# Mutating a nanobody against UPF0235 protein C4K48_09130

The target is UPF0235 protein C4K48_09130 from a Thorarchaeota archaeon.

Target sequence: MEAVDILIDMSEKSIWENERGTFIKVIVRPNSRSKEFVSEMTPEAVHLNLTGPAREGKANTELVKRMAKTLGVTTGTITMVAGHRSREKTLLVTDITREVVIQKLSEAI

Starting nanobody (both chains are numbered sequentially): QVQLQESGGGLVQAGGSLRLSCAASGSISSNHRMGWYRQAPGKQREFVAISISSFLTYAGSVKGRFTISRDNAKNTVYLQMNSLEPEDTAVYYCNVRTNRRDYWGQGTQVTVSA

Co-folded model of the target and the binder:
């Protein structure tokens, strides 16, 4: 019927939605020389470059600010629900759908 | 540089189907966005469907009726449009985003008559 869709293997584990909002699993790289925030979207995680130091408070603050700007939301809509002390973090963003998150992140690459 | 060639547009009665294709030249990876946008007369170009990596996303107005698919080996993206409505009438544009630069096709007209 349709051409075979060889792109999709169902691995959309890094971005999912429920009644609380949209969750985004990210892997951050602190102390990056790159000014480009979103470097890659993969089924396992959205990869991000942060310019600030590896210290959890500084990197987390930068992450939330830049994510809010990228998604077109306020920082108050973003909650880090896991990974405060880890490169692998999970963010919850309220008042935005999974579809819009994917669109906005893809526009930032 | 990326060059895009759309095909598959045309005239169809409401309830019908069309399949759009867009072949891209150049170096394109699965991490580069390929997608479809459309522009009706007097309106701004709007998002229809995007494929990037393993993600697919659709505008709310087409979800369930349109299906995007992608053949990375051929650098080609498709849009299967089912259950077409007159409101789907527009010029449909193929888009590829690579290295933070957007490339656009010339567009293909889709006209859905009542």
């Amino acid at each position: 019927m349709e051409a075979v869709d060889i792109l999709i293997d169902m691995s959309e584990k890094s971005i999912w939605e429920n009644e609380r909002g949209t969750f985004i699993k990210v892997i951050v790289r602190p102390n990056s020389r790159s000014k480009e925030f979103v470097s890659e979207m993969t089924p396992e995680a959205v990869h991000l470059n942060l310019t600030g130091p590896a210290r959890e408070g500084k990197a987390n603050t930068e992450l939330v600010k830049r994510m809010a700007k990228t998604l077109g939301v306020t920082t108050g809509t973003i909650t880090m629900v896991a990974g405060h002390r880890s490169r692998e973090k999970t963010l919850l963003v309220t008042d935005i759908t999974r579809e819009v998150v994917i669109q906005k992140l893809s526009e930032a690459i | 540089q990326v060059q895009l060639q759309e095909s598959g547009g045309g005239l169809v009665q409401a309830g019908g189907s069309l399949r759009l294709s867009c072949a891209a030249s150049g170096s394109i990876s699965s991490n580069h966005r390929m997608g479809w946008y459309r522009q009706a007369p007097g309106k701004q170009r709007e998002f229809v469907a995007i494929s990037i990596s393993s993600f697919l996303t659709y505008a709310g107005s087409v979800k369930g009726r349109f299906t995007i698919s992608r053949d990375n080996a051929k650098n080609t993206v498709y849009l299967q449009m089912n259950s077409l409505e007159p409101e789907d009438t527009a010029v449909y544009y193929c888009n590829v985003r690579t290295n933070r630069r957007d490339y656009w096709g010339q567009g293909t007209q889709v006209t859905v008559s009542a």

Nothing here rests on binding measurements; every structure and effect is a prediction.

## CDR2 and CDR3

The Phe55Tyr+Arg100Ile variant was predicted to lose much of its affinity relative to the starting design, the first baseline. The binder's Phe55, in CDR2, had rested against target Ile15, Met41, Thr42 and Ile102. Its Arg100, in CDR3, had formed a salt bridge with target Glu36 and hydrogen bonds to the target backbone. The variant could not be placed reliably. Either a hydroxyl on a largely nonpolar patch or the missing positive charge could have been responsible.

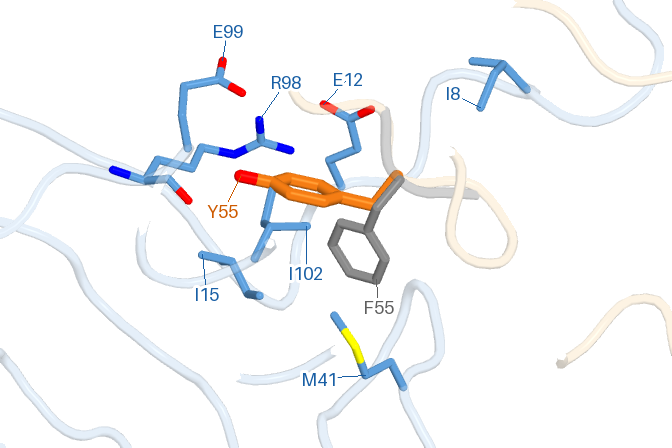
Phe55Tyr overlaid on the earlier pose near target Ile15, Met41 and Ile102, with the old side chain gray, the new one orange and target residues blue. Throughout, dashed lines are the polar contacts of just the one model drawn; the text counts only contacts that most of the models share.

In the Thr57Gly+Arg100Lys variant, the modelled bond with the target was stronger than in the baseline. Glycine gave up the hydrogen bonds from CDR2's Thr57 to target Glu99, while lysine kept the salt bridge to target Glu36 and a hydrogen bond to the backbone of target Ala108. The binder shifted, bringing its Ile50 against target Ile102 and adding hydrogen bonds from Arg33 to target Ser106 and from Leu56's backbone to target Ser11. A smaller residue at 57 may have allowed this, though neither mutation was tested alone. The pair became the baseline.

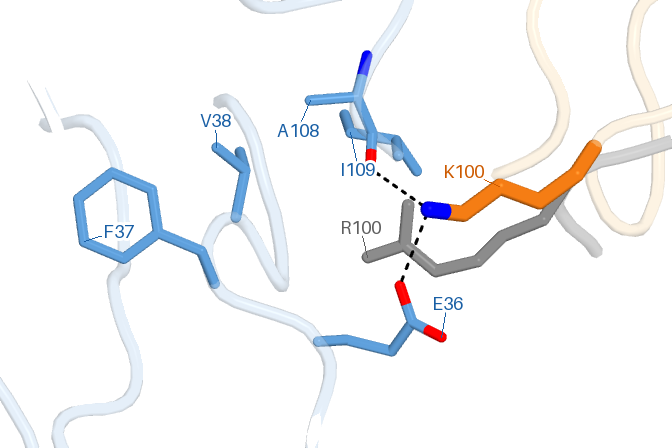
Arg100Lys beside target Glu36, Val38, Ala108 and Ile109.

The predicted affinity conferred by Ala59Glu+Arg97Asn trailed that of the baseline. CDR3's Arg97 had lain against target Glu107 and hydrogen-bonded to its backbone, whereas the shorter asparagine only grazed target Ile109. In CDR2, Glu59 made no lasting contact where alanine had brushed target Glu99. The pose moved, and the binder's Gly60 lost its backbone hydrogen bond to that glutamate. Shorter reach or charge repulsion could explain the decline.

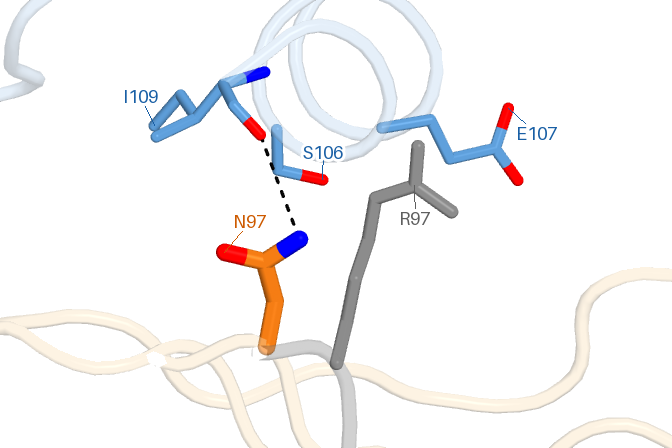
Arg97Asn near target Ser106, Glu107 and Ile109.

## CDR2 along the target's N-terminal stretch

The Tyr58His variant was predicted to gain affinity and became the baseline. Tyr58 had made no persistent contact in the preceding baseline. Histidine settled against target Ile8, hydrogen-bonded to target Glu12, and used its backbone to bond with target Glu12 and Arg98. Its compact ring, able to donate or accept hydrogen bonds, probably suited this acidic stretch better.

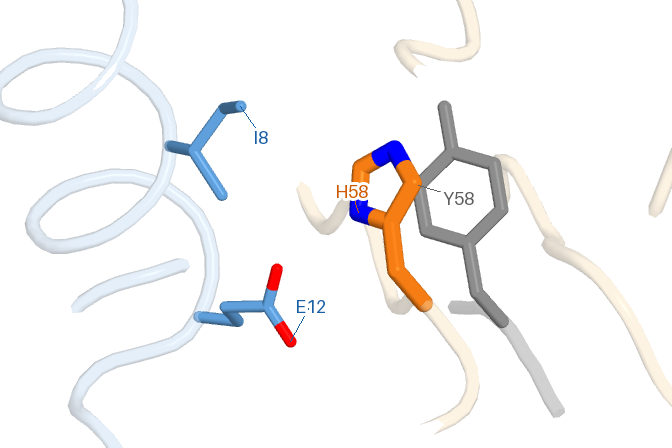
Tyr58His next to target Ile8 and Glu12.

In the Leu56Phe variant, the computed bond with the target was weaker than in the baseline. Leu56 had packed against target Ser11, and the two backbones had shared a hydrogen bond. Phenylalanine retained a hydrogen bond through its backbone but lost the packing, and the binder's His58 lost its backbone bond to target Glu12. The bulky, nonpolar ring may have disturbed the loop's seating.

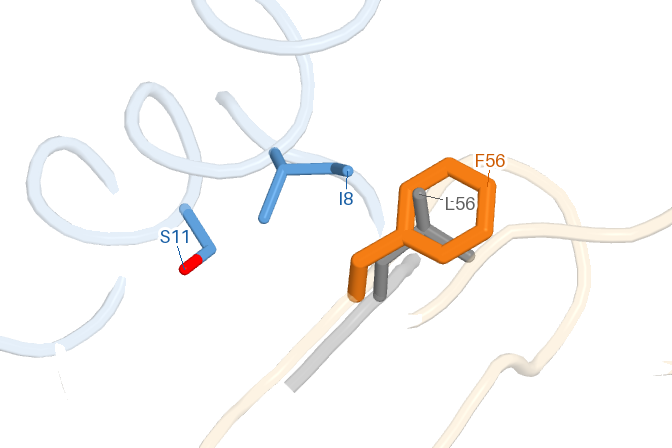
Leu56Phe near target Ile8 and Ser11.

## The nonpolar patch and its rim

The expected affinity conferred by Ile52Phe fell far below that of the baseline. CDR2's Ile52 had nestled among target Met41, Ser106 and Ile109, and with phenylalanine no dependable pose emerged. Since both side chains are hydrophobic, size and shape were the likely problem.

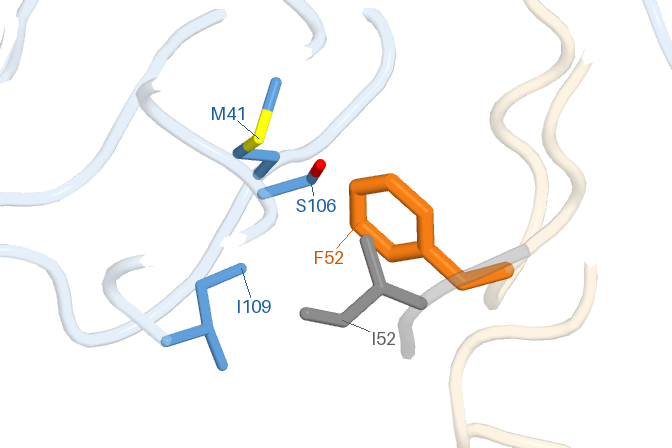
Ile52Phe among target Met41, Ser106 and Ile109.

The Phe55Ser+Gly57Tyr variant was predicted to lose affinity heavily. Serine removed the ring that had covered target Ile15, Met41, Thr42 and Ile102, while tyrosine added bulk where glycine had just skimmed target Glu12 and Ile102. No credible complex formed, perhaps because one site was emptied and the other crowded.

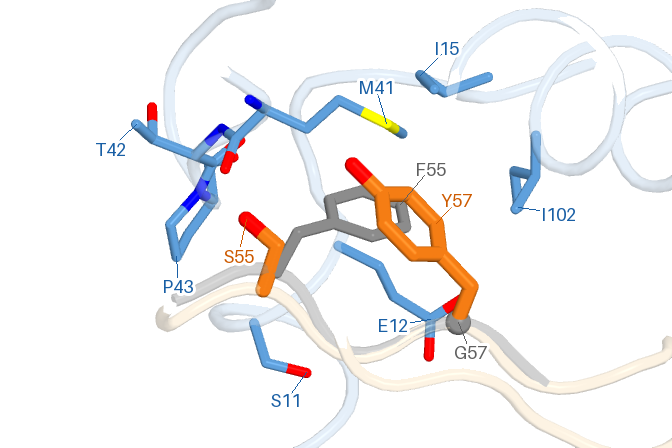
Phe55Ser+Gly57Tyr overlaid on the earlier pose near target Glu12, Ile15, Met41 and Ile102.

In the Leu56Arg+His58Arg variant, the modelled bond with the target was weaker than in the baseline. Arg56 preserved leucine's contacts with target Ser11. Arg58 formed a salt bridge with target Glu12 but gave up histidine's packing on target Ile8 and its backbone bond to Glu12. The new charge pair apparently did not repay the lost fit.

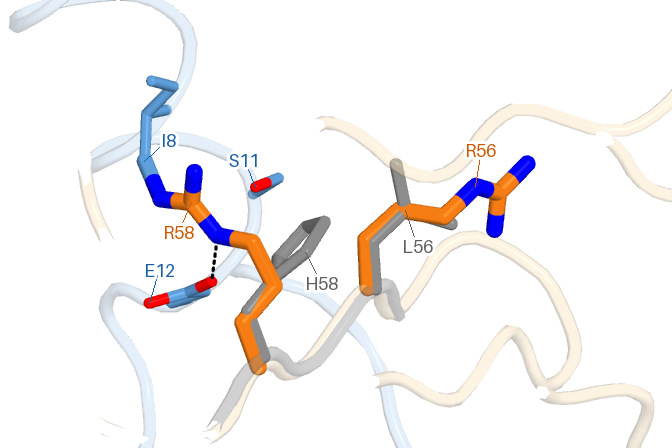
Leu56Arg+His58Arg beside target Ile8, Ser11 and Glu12.

The predicted affinity conferred by Arg33Asn+Ile52Phe+Ser54Asp+Gly57Asn lagged far behind that of the baseline, and the complex was too uncertain to interpret. The mutations shortened CDR1's link to target Ser106, put a charge where Ser54 had touched target Pro43, and enlarged position 57. Ile52Phe had been similarly damaging alone, so little could be learned about the other three.

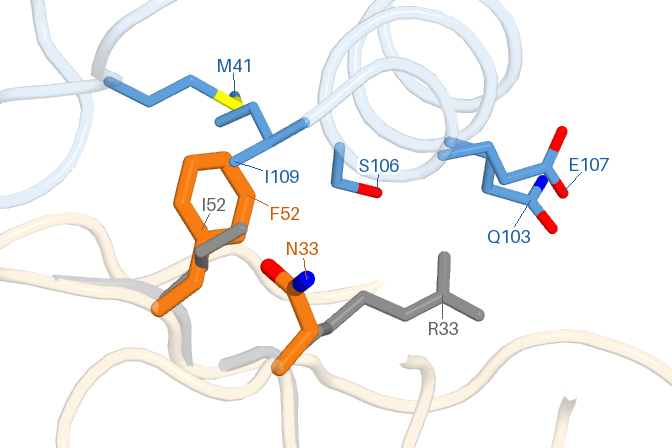
Arg33Asn and Ile52Phe overlaid on the earlier pose near target Met41, Ser106 and Ile109.

The Phe55Tyr+Arg97Val variant was predicted to suffer a large loss of affinity. Tyrosine still lay against target Met41, Thr42 and Ile102, but no longer against target Glu12 or Ile15. Valine, short and nonpolar, kept neither of arginine's interactions with target Glu107. Both mutations shed contacts, so the cost could not be assigned to one.

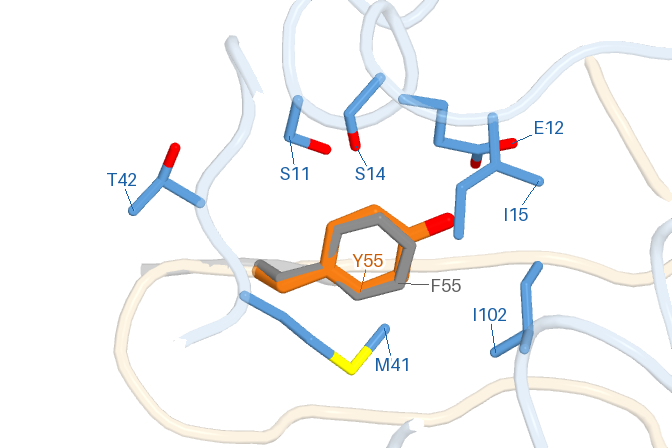
Phe55Tyr near target Glu12, Ile15, Met41, Thr42 and Ile102.

In the Ile50Phe+Ser53Met+Ala59Asn+Arg97Asn variant, the computed bond with the target was far weaker than in the baseline. Ile50 had rested on target Ile102, Ser53 and Ala59 had made only glancing contacts, and Arg97 had held target Glu107. Three larger CDR2 side chains and a shorter one in CDR3 may all have hurt, but no trustworthy pose was available to show how.

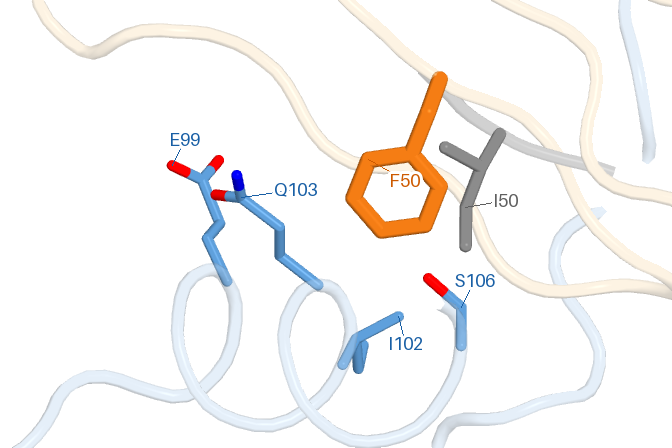
Ile50Phe near target Glu99, Ile102, Gln103 and Ser106.

## Positions 56 and 57, and CDR1

The expected affinity conferred by Leu56His roughly equalled that of the baseline, which stayed in place. Histidine still packed against target Ser11 and hydrogen-bonded to it through its backbone, although the binder's Ser54 left target Pro43. Position 56 seemed to tolerate a ring smaller and more polar than phenylalanine's.

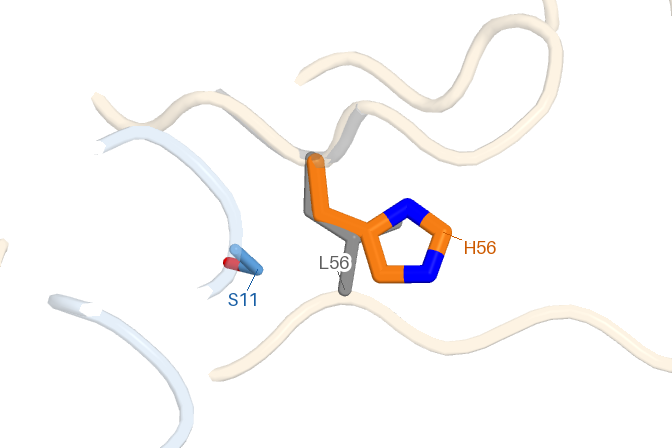
Leu56His beside target Ser11.

The Gly57His variant was predicted to lose affinity. Where glycine had hardly met the target, histidine hydrogen-bonded to target Asp9 and Glu99 and packed against target Glu99 and Ile102. However, the binder's Ile50, Phe55 and Leu56 lost their packing on target Ile102, Glu12 and Ser11, respectively. The ring may have made its bonds by displacing its neighbors.

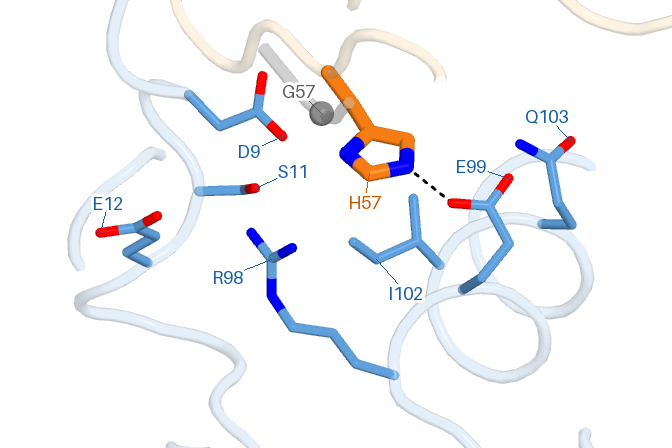
Gly57His near target Asp9, Glu99 and Ile102.

In the Arg33Lys variant, the modelled bond with the target was much weaker than in the baseline. Lysine touched target Ser106 without reproducing arginine's hydrogen bond, and the pose shifted, rearranging CDR2's contacts with target Ser11 and Glu12. The charge was unchanged, so arginine's reach and hydrogen-bonding geometry probably mattered.

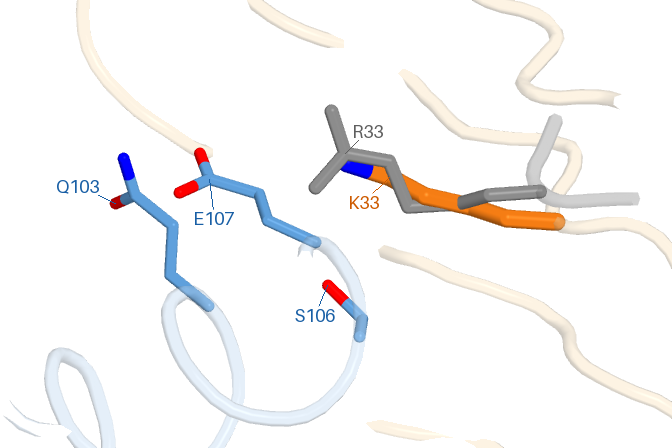
Arg33Lys beside target Gln103, Ser106 and Glu107.

The predicted affinity conferred by Leu56Val+Thr98Val exceeded that of the baseline, and both mutations were carried forward. As the pose shifted, Val56 traded leucine's contacts with target Ser11 for packing on target Leu7 and Asp9. The binder's His58 gained hydrogen bonds to target Asp9, while its Ile52 left target Met41 and Ser106. CDR3 position 98 made no stable contact before or after. Val56 was thus the more visible contributor, but an indirect effect of Val98 remained possible.

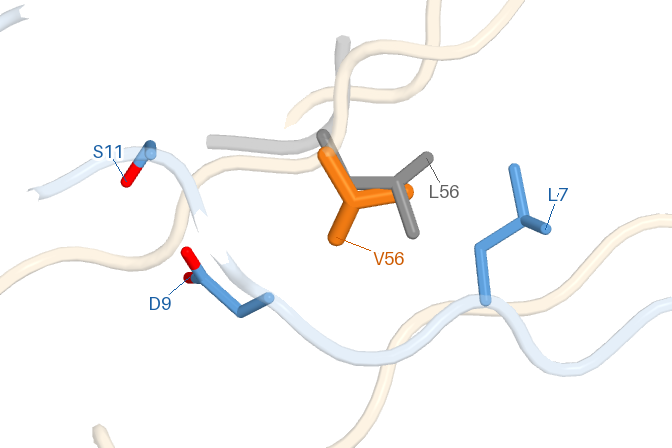
Leu56Val near target Leu7, Asp9 and Ser11.

The Ser53Gly+Gly57Ala+Asn99Ser+Arg101Gln variant was predicted to gain affinity and became the baseline. Ala57 packed against target Ile102, where glycine had only brushed target Asp9 and Ser11, and the binder's Val56 added a contact with target Ile8. Gly53 gave up a faint touch on target Leu7, and CDR3 positions 99 and 101 still made no lasting contact. A methyl group may have filled a small gap without crowding, although Gly57Ala was not tested separately.

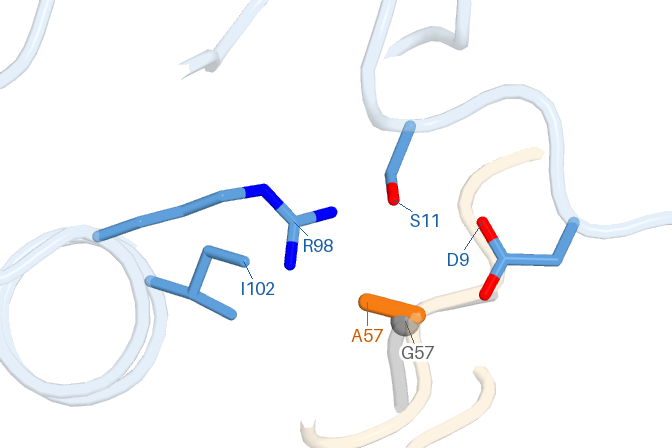
Gly57Ala near target Asp9, Ser11, Arg98 and Ile102.

In the Arg33Lys+Ala57Asp variant, the computed bond with the target was far weaker than in the baseline. Asp57 stayed against target Ile102 and formed a salt bridge with target Arg98, but Lys33 lost the hydrogen bond to target Ser106. The binder's Ile50 left target Ile102, and its Val56 left target Leu7 and Ile8. Arg33Lys had already been costly alone, so aspartate's own effect remained unclear.

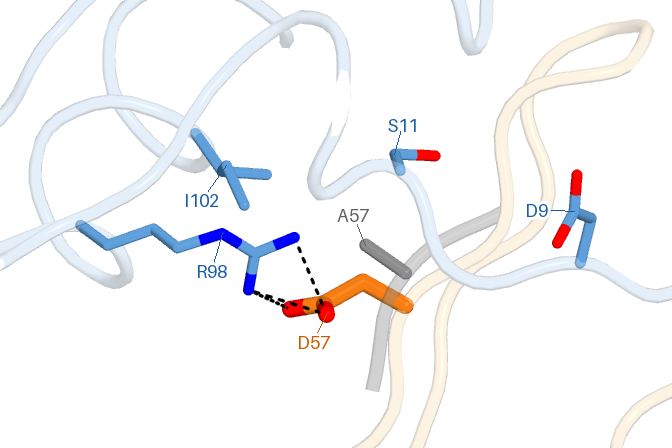
Ala57Asp near target Asp9, Ser11, Arg98 and Ile102.

## The resulting interface

The best design carried Ser53Gly+Leu56Val+Thr57Ala+Tyr58His+Thr98Val+Asn99Ser+Arg100Lys+Arg101Gln. It had a confidently modelled interface and was predicted to bind far better than the starting nanobody.

Final sequence: QVQLQESGGGLVQAGGSLRLSCAASGSISSNHRMGWYRQAPGKQREFVAISIGSFVAHAGSVKGRFTISRDNAKNTVYLQMNSLEPEDTAVYYCNVRVSKQDYWGQGTQVTVSA

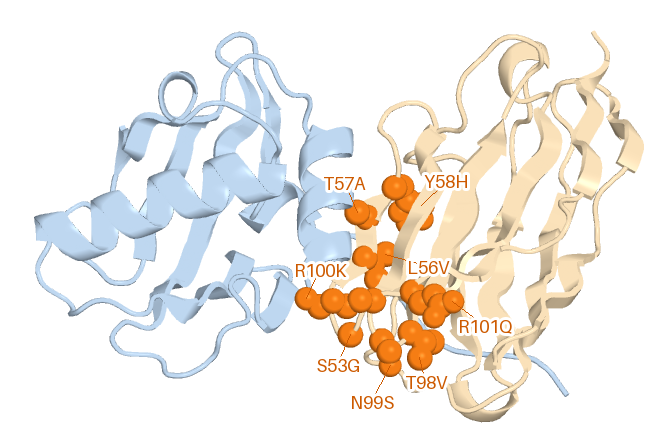
The final complex, with the target pale blue, the binder pale orange and side chains that differ from the start as orange spheres.

The predictions favored a snug nonpolar center in CDR2: Phe55 over target Ile15, Met41, Thr42 and Ile102, Ile50 against target Ile102, and Ile52 against target Ile109. Beside it, they favored glycine or alanine at binder position 57, with Val56 and His58 meeting target Leu7, Ile8 and Asp9.

Around that center, they favored long, basic side chains: Arg33 bonded to target Ser106, Arg97 to the backbone of target Glu107, and Lys100 paired with target Glu36.

They disfavored phenylalanine at binder positions 52 and 56, histidine at 57 and lysine at 33. Every variant that replaced Phe55 or Arg97 also fared worse, though always alongside other mutations. New hydrogen bonds and salt bridges tended not to pay when existing packing was lost with them.